Researcher: The site on the molybdopterin synthase catalytic subunit mixes exposed aromatic rings with acidic side chains. A binder has to cover greasy surface without stranding charges away from water. Our binder is a nanobody, and both chains are numbered sequentially, without an antibody scheme.

Target sequence: MVPRCQVEVLYFAKSAEIAGVRSETISVSQEIKALQLWNEIEARHPGNDMDEVEEKPKDIIKFTAENLSVDEVSQLVISPLCGAISLFVGTTRNNFEGKKVISLEYEAYLPMAENEIRKIYSDIRQKWPVKHIAVFHRLGLVPVSEASIIIAVSSAHRAASLEAVSYAIDTLKAKVPIWKKEIYEESSSSWKRNKECFWATDK

Starting nanobody: QLQLVESGGGLVQAGGSLRLSCTASGSIIFMGWFRQGPGKEREFVAYISWEIDVTRYADSVKGRFTISRDNAKNTLYLQMNSLKSEDTAVYYCAARFFDDGEPKMVWGKGTRVTVSS

Co-folded model of the target and the binder:
């Protein structure tokens, strides 16, 4: 006997508003496939041609002070309708203009940043047949080798998701109000200047 | 126009506590506190982002000072505990706000904190 589980489909932010529901719960076999899911639905409504269960596209945006997880972001865009997930992971390098960097520090104006990212999602969906899109961006200190941004796009075939991820990172860097500042290896004077840099007056 | 109004400064004994407040208007990205002691340059104390809990503190105040905010009141706080004579300064509220496509800095007038031994 394969154990059964309840599966909850969640909609976030503007996706929940468009869908008109925040979640749906379906009880299914733990190892269910698409055909088996269709058969479960037909069994509940026997004797008619039911509309197929359709997985709605998700548009996910998250800003956080916490570490980003590739596993978490990639799992959010998994779909049985998709054979590809493409990822971009932006990480902090240890150098900038010949100086040793120990961290980057990020700030954003979130109301506009979210709006600009949603415009990017709309542009992507007009150009490529993608399924789910997620952007996670870390704010505050992001040490060397840690991720500042993860972009994930799922699609049926790899070309759409690869091209969409490339478009997303390029357009995000050009248009989204996110700022970064380098924090250099500490010395008695230069570390203090780096620490104060993006909150100092720009007279 | 973005306006910053500080309050809560005063005279306190060493080891005591004070709480500073700063009320702001406008489209805030970050708010923070700076201070200027007698004969010293202005130095960073702490900041907090306005939408998520990103905070930073100067090493000299870590563990003693706590920055916080109340977004409903558009108010920034600095809880100062275990005060030392070295903390005597004029404390300035500062905001980094978004105006017409650019982040800008605005400074408050300052509130005096005196720590007596």
């Amino acid at each position: 006997m394969v154990p059964r589980c309840q599966v909850e489909v969640l909609y976030f932010a503007k996706s929940a508003e468009i869908a008109g529901v925040r979640s749906e719960t379906i009880s299914v076999s733990q190892e269910i496939k698409a055909l088996q899911l269709w058969n479960e639905i037909e069994a509940r409504h026997p004797g008619n041609d039911m509309d197929e269960v359709e997985e709605k596209p998700k548009d996910i945006i998250k800003f956080t002070a916490e570490n980003l997880s590739v596993d978490e972001v990639s799992q959010l865009v998994i779909s049985p309708l998709c054979g590809a997930i493409s990822l971009f992971v932006g990480t902090t390098r240890n150098n900038f203009e010949g100086k040793k960097v120990i961290s980057l520090e990020y700030e954003a104006y979130l109301p506009m940043a979210e709006n600009e990212i949603r415009k990017i999602y709309s542009d992507i969906r007009q150009k490529w047949p993608v399924k789910h899109i997620a952007v996670f961006h870390r704010l505050g200190l992001v040490p060397v080798s840690e991720a500042s941004i993860i972009i994930a796009v799922s699609s049926a075939h790899r070309a759409a998701s690869l091209e969409a991820v490339s478009y997303a990172i390029d357009t995000l860097k050009a248009k989204v109000p996110i700022w970064k500042k380098e924090i250099y290896e500490e010395s008695s004077s230069s570390w203090k200047r780096n620490k104060e840099c993006f909150w100092a007056t720009d007279k | 126009q973005l306006q910053l109004v500080e309050s809560g400064g005063g005279l306190v004994q060493a080891g005591g506590s004070l709480r500073l407040s700063c009320t702001a208007s406008g489209s805030i990205i970050f708010m923070g506190w700076f201070r200027q002691g007698p004969g010293k340059e202005r130095e960073f104390v702490a900041y907090i982002s306005w939408e998520i809990d990103v905070t930073r503190y100067a090493d000299s105040v870590k563990g003693r000072f706590t920055i916080s905010r109340d977004n409903a009141k558009n108010t920034l706080y600095l809880q100062m505990n275990s005060l030392k004579s070295e903390d005597t300064a004029v404390y300035y509220c500062a905001a980094r706000f978004f105006d017409d496509g650019e982040p800008k800095m605005v400074w408050g007038k300052g509130t005096r904190v005196t720590v007596s031994s």

Modeller: The structures are computed, so every effect on binding is a prediction and not a measurement.

Researcher: What does Tyr47→Glu do, at the edge of the nanobody's CDR2?

Modeller: It gives a large predicted loss. Tyr47 hydrogen-bonds to the target's Glu105 and lies against its Trp199, while the variant cannot be placed reliably. Glutamate probably sets one negative charge beside another, as well as removing the ring. Tyr47 stays.

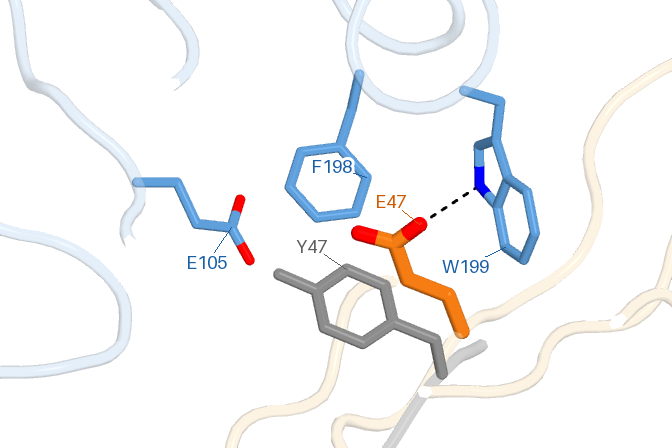
Tyr47→Glu near target Glu105, Phe198 and Trp199, with the old side chain gray, the new one orange and target residues blue. Dashes in these pictures mark polar contacts in a single prediction; the discussion ignores those that don't recur across predictions.

Researcher: And Met105→Asp, late in the binder's CDR3?

Modeller: Computed binding goes down sharply. Methionine rests on target Trp199 and Ala200, and aspartate yields no dependable docking arrangement. A short, charged group is presumably poor cover for that nonpolar patch, so methionine remains.

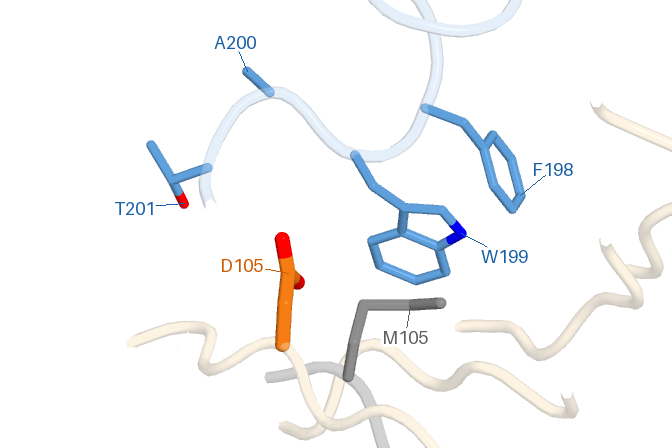
Met105→Asp beside target Trp199, Ala200 and Thr201.

Researcher: How does Phe30→Tyr in CDR1 fare?

Modeller: Predicted binding is essentially unchanged. Both rings touch target Glu107 and Phe198, and tyrosine also reaches Trp199. However, binder Ile29, Phe34 and Val54 lose some packing, which may offset that. The working design keeps phenylalanine.

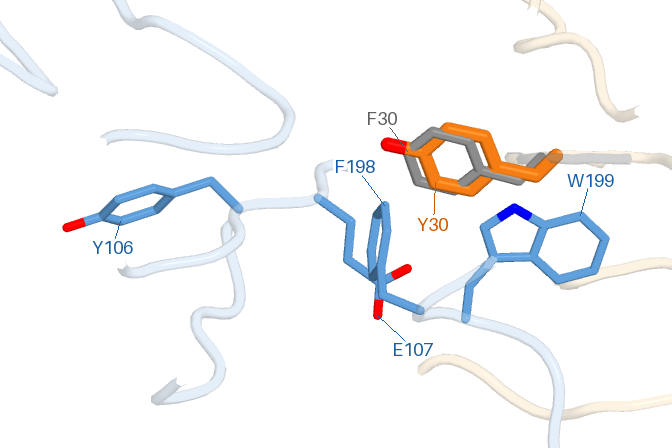
Phe30→Tyr with target Glu107, Phe198 and Trp199.

Researcher: What about Val54→Leu in CDR2?

Modeller: Predicted binding is much stronger. Valine touches Ala65 and Leu139 in the target's loops; leucine keeps both and extends to Gly140. The extra carbon seems to fill this nonpolar spot more fully. Leu54 enters the working design.

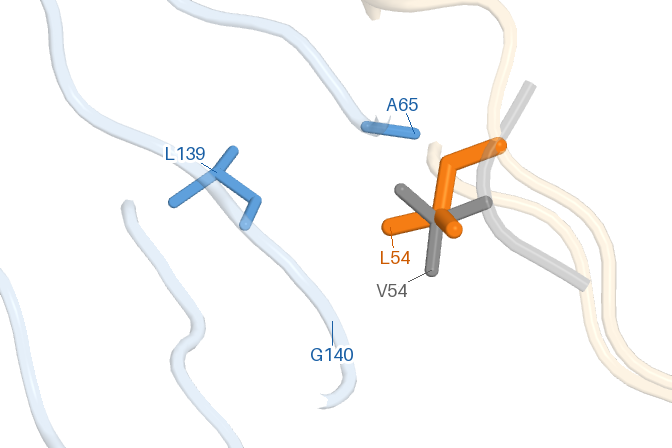
Val54→Leu with target Ala65, Leu139 and Gly140.

Researcher: And Ala94→Met, at the base of CDR3?

Modeller: That variant is a far poorer predicted binder. Alanine's methyl group sits against target Trp199, and with methionine the model finds no trustworthy pose. There is probably too little room for a long side chain, even a hydrophobic one. Ala94 is retained.

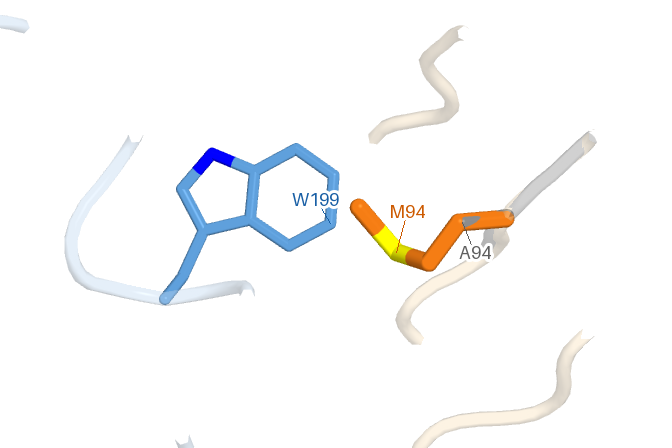
Ala94→Met beside target Trp199, with the variant laid onto the earlier design's pose.

Researcher: What comes of Glu51→Tyr in CDR2?

Modeller: It brings a predicted gain. Glutamate touches only target Leu110, whereas tyrosine spreads across Tyr109, Leu110 and Pro111, where a loop runs into a helix. A ring plausibly suits this largely nonpolar stretch better than a carboxylate. Tyr51 is carried forward with Leu54.

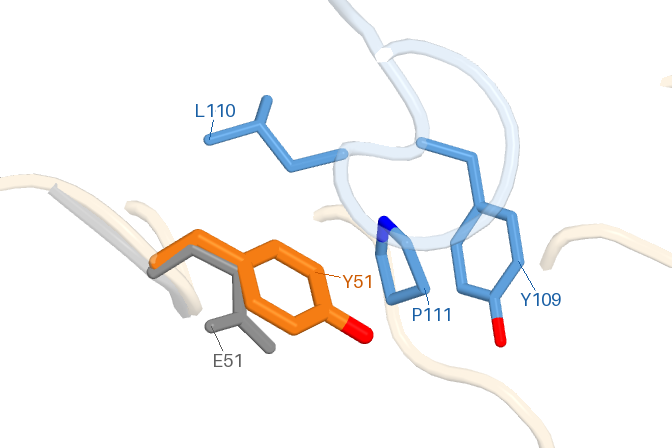
Glu51→Tyr with target Tyr109, Leu110 and Pro111.

Researcher: How about Phe98→Glu in CDR3?

Modeller: It underperforms badly in silico. Phenylalanine nestles among target Tyr109, Met112, Pro177 and Trp179, and glutamate reaches only Tyr109 and Trp179. Lost packing and a carboxylate in greasy surroundings are the likely costs, so Phe98 stays.

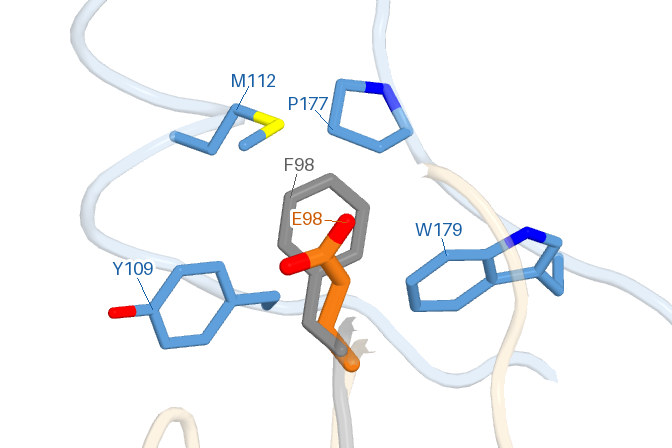
Phe98→Glu among target Tyr109, Met112, Pro177 and Trp179.

Researcher: And Arg56→Tyr, just past CDR2?

Modeller: Predicted binding is much weaker. Arginine forms a salt bridge with target Glu105, leans on Leu141 and Glu196, and hydrogen-bonds to the backbone of Lys195 and Glu196. Tyrosine merely touches Lys195. New packing by binder Phe30 and Phe44 apparently cannot replace that polar network, and arginine is kept.

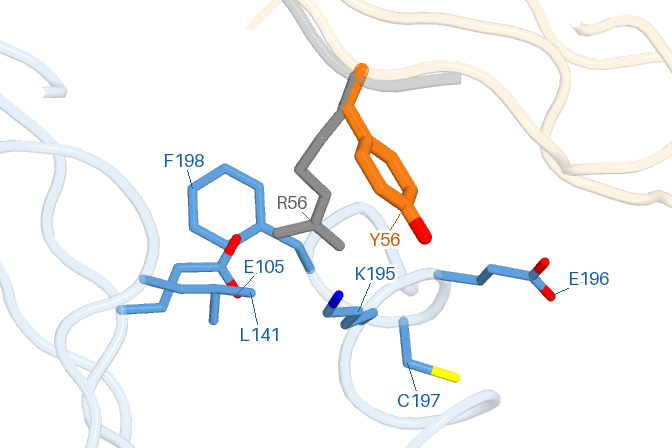
Arg56→Tyr with target Glu105, Leu141, Lys195 and Glu196.

Researcher: This round pairs Tyr47→Trp with Leu54→Tyr. What happens?

Modeller: Computed binding goes down. Trp47 still meets target Trp199 but gives up the Cys197 contact and the hydrogen bond to Glu105. Tyr54 makes its own hydrogen bond to Glu105 and keeps Ala65, but trades Leu139 for Gly140. Either substitution could be responsible, and neither is adopted.

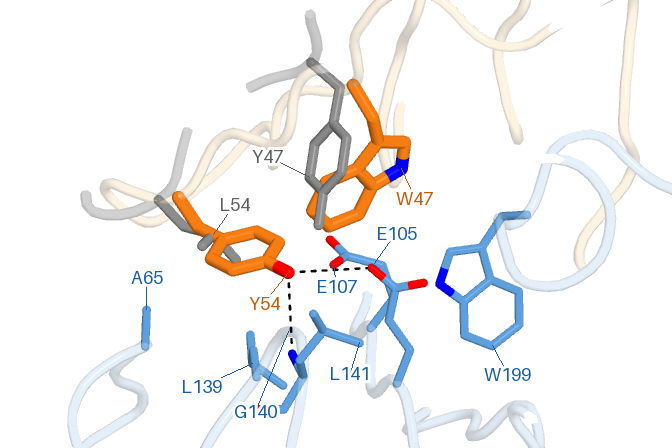
Tyr47→Trp and Leu54→Tyr with target Ala65, Glu105, Leu139, Gly140 and Trp199.

Researcher: What does Pro103→Trp do in CDR3?

Modeller: The result is a predicted loss. Proline touches target Trp179, and tryptophan adds Ala108, Pro177 and Ile178. Other binder residues gain contacts too, but Ser27 loses its hold on target Tyr109, and binder Ile29 leaves Trp179. The bulky ring may displace CDR1, or the loop may need proline's stiffness. Pro103 remains.

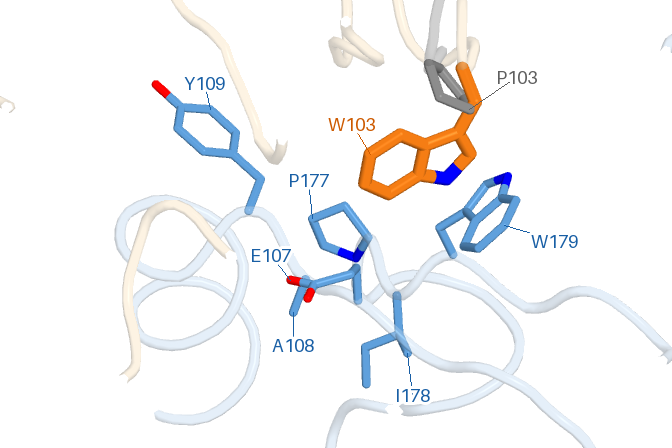
Pro103→Trp with target Ala108, Pro177, Ile178 and Trp179.

Researcher: And Phe30→Gly together with Phe98→Lys?

Modeller: The pair performs about level with the working design in silico and is not taken up. Gly30 only grazes target Trp199, which the ring rests on. Lys98 loses target Pro177 but keeps Tyr109, Met112 and Trp179, so its long hydrocarbon stem may stand in for a ring better than glutamate does. The two substitutions could also be masking opposite effects.

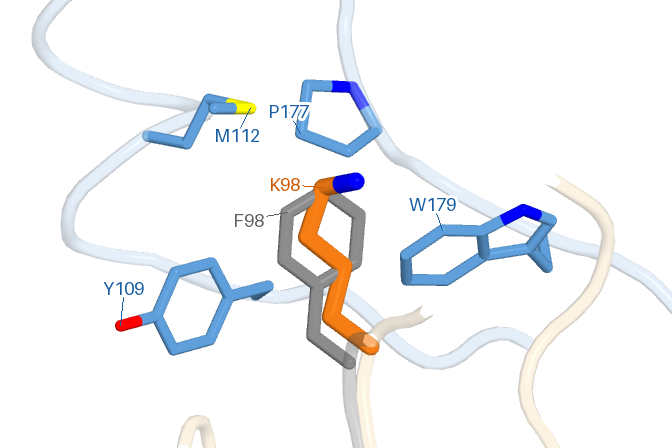
Phe98→Lys among target Tyr109, Met112, Pro177 and Trp179.

Researcher: What about Tyr47→Pro?

Modeller: It makes a poorer predicted binder. Proline touches target Phe198 and Trp199 but offers Glu105 no hydrogen bond, and it may strain its own strand. With the glutamate and tryptophan variants, this suggests that tyrosine's combination of ring and hydroxyl suits the position. Tyr47 stays.

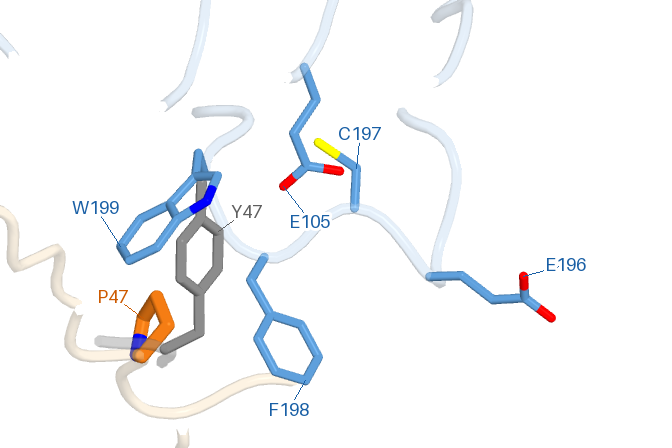
Tyr47→Pro with target Glu105, Phe198 and Trp199.

Researcher: How do Phe30→Lys and, at the start of CDR3, Ala95→Met fare together?

Modeller: They outperform the working design in silico, and both are carried forward. Lys30 keeps the contact with target Trp199 and adds salt bridges to Glu105 and Glu107, while binder Arg56 gives up its bridge to Glu105. Met95 just brushes Trp199, where alanine has no steady contact. Charge pairing is the likelier explanation, but neither substitution is tested alone.

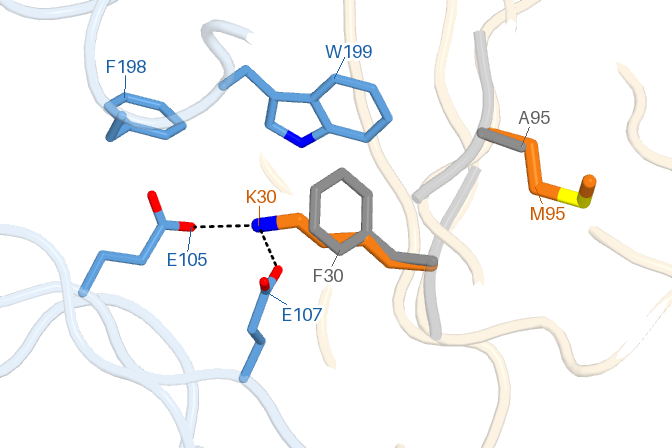
Phe30→Lys and Ala95→Met with target Glu105, Glu107, Phe198 and Trp199.

Researcher: And Tyr51→Trp with Leu54→Val?

Modeller: Predicted binding is weaker, so both are set aside. Trp51 covers the same target residues as tyrosine, while Val54 keeps Ala65 and loses Leu139. The earlier comparison of valine and leucine points to the shorter side chain, though tryptophan may contribute.

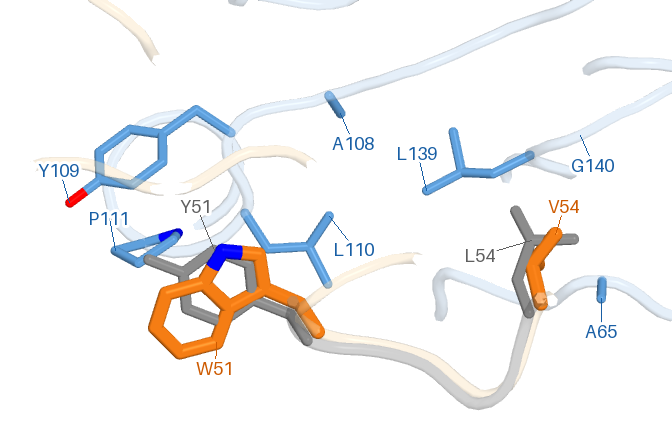
Tyr51→Trp and Leu54→Val with target Ala65, Tyr109, Leu110, Pro111 and Leu139.

Researcher: What does Ser27→Ala do in CDR1?

Modeller: Computed binding holds about steady. Either residue touches target Tyr109. Serine's initial hydrogen bond to it is already absent from the working design, so the hydroxyl probably adds little. Serine is left in place.

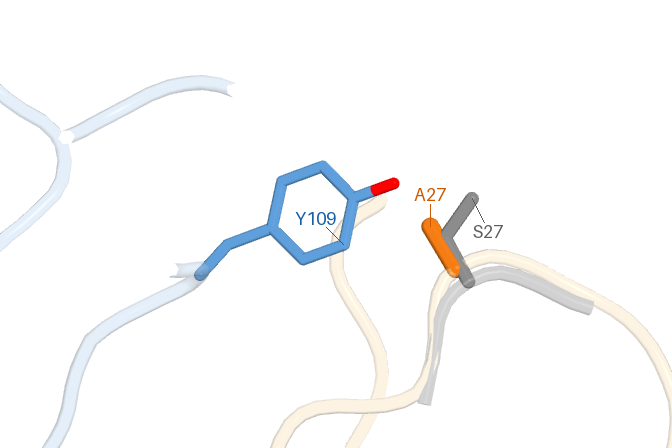
Ser27→Ala beside target Tyr109.

Researcher: Which design comes out best overall?

Modeller: The one carrying Phe30→Lys, Glu51→Tyr, Val54→Leu and Ala95→Met. It is a far better predicted binder than the start, with a confidently modelled interface.

Final sequence: QLQLVESGGGLVQAGGSLRLSCTASGSIIKMGWFRQGPGKEREFVAYISWYIDLTRYADSVKGRFTISRDNAKNTLYLQMNSLKSEDTAVYYCAMRFFDDGEPKMVWGKGTRVTVSS

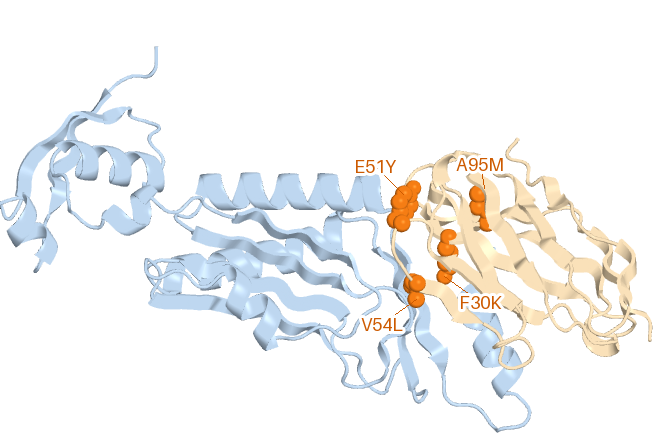
The whole final complex, with the target pale blue, the binder pale orange and side chains that differ from the start as orange spheres.

Researcher: So what does this target want from a binder?

Modeller: The predictions favor positive charge and hydrogen-bond donors facing the target strand that bears Glu105 and Glu107. Binder Lys30, Arg96 and Tyr47 supply them, although the evidence for Lys30 comes paired with Met95. Arginine is also much preferred to tyrosine at nearby position 56.

Around those charges, they favor nonpolar side chains sized to fit. That means leucine at binder position 54 against target Ala65 and Leu139, and tyrosine at 51 across target Tyr109 to Pro111. Target Trp199 takes a small alanine at binder 94 and methionine at 105. Target Trp179 takes proline at binder 103 and, at 98, a ring or possibly a long hydrocarbon stem. Binder position 27 accepts serine or alanine.

They argue against acidic residues at binder positions 47, 98 and 105, proline at 47, and added bulk at 94 or 103, even when the larger side chain touches more of the target.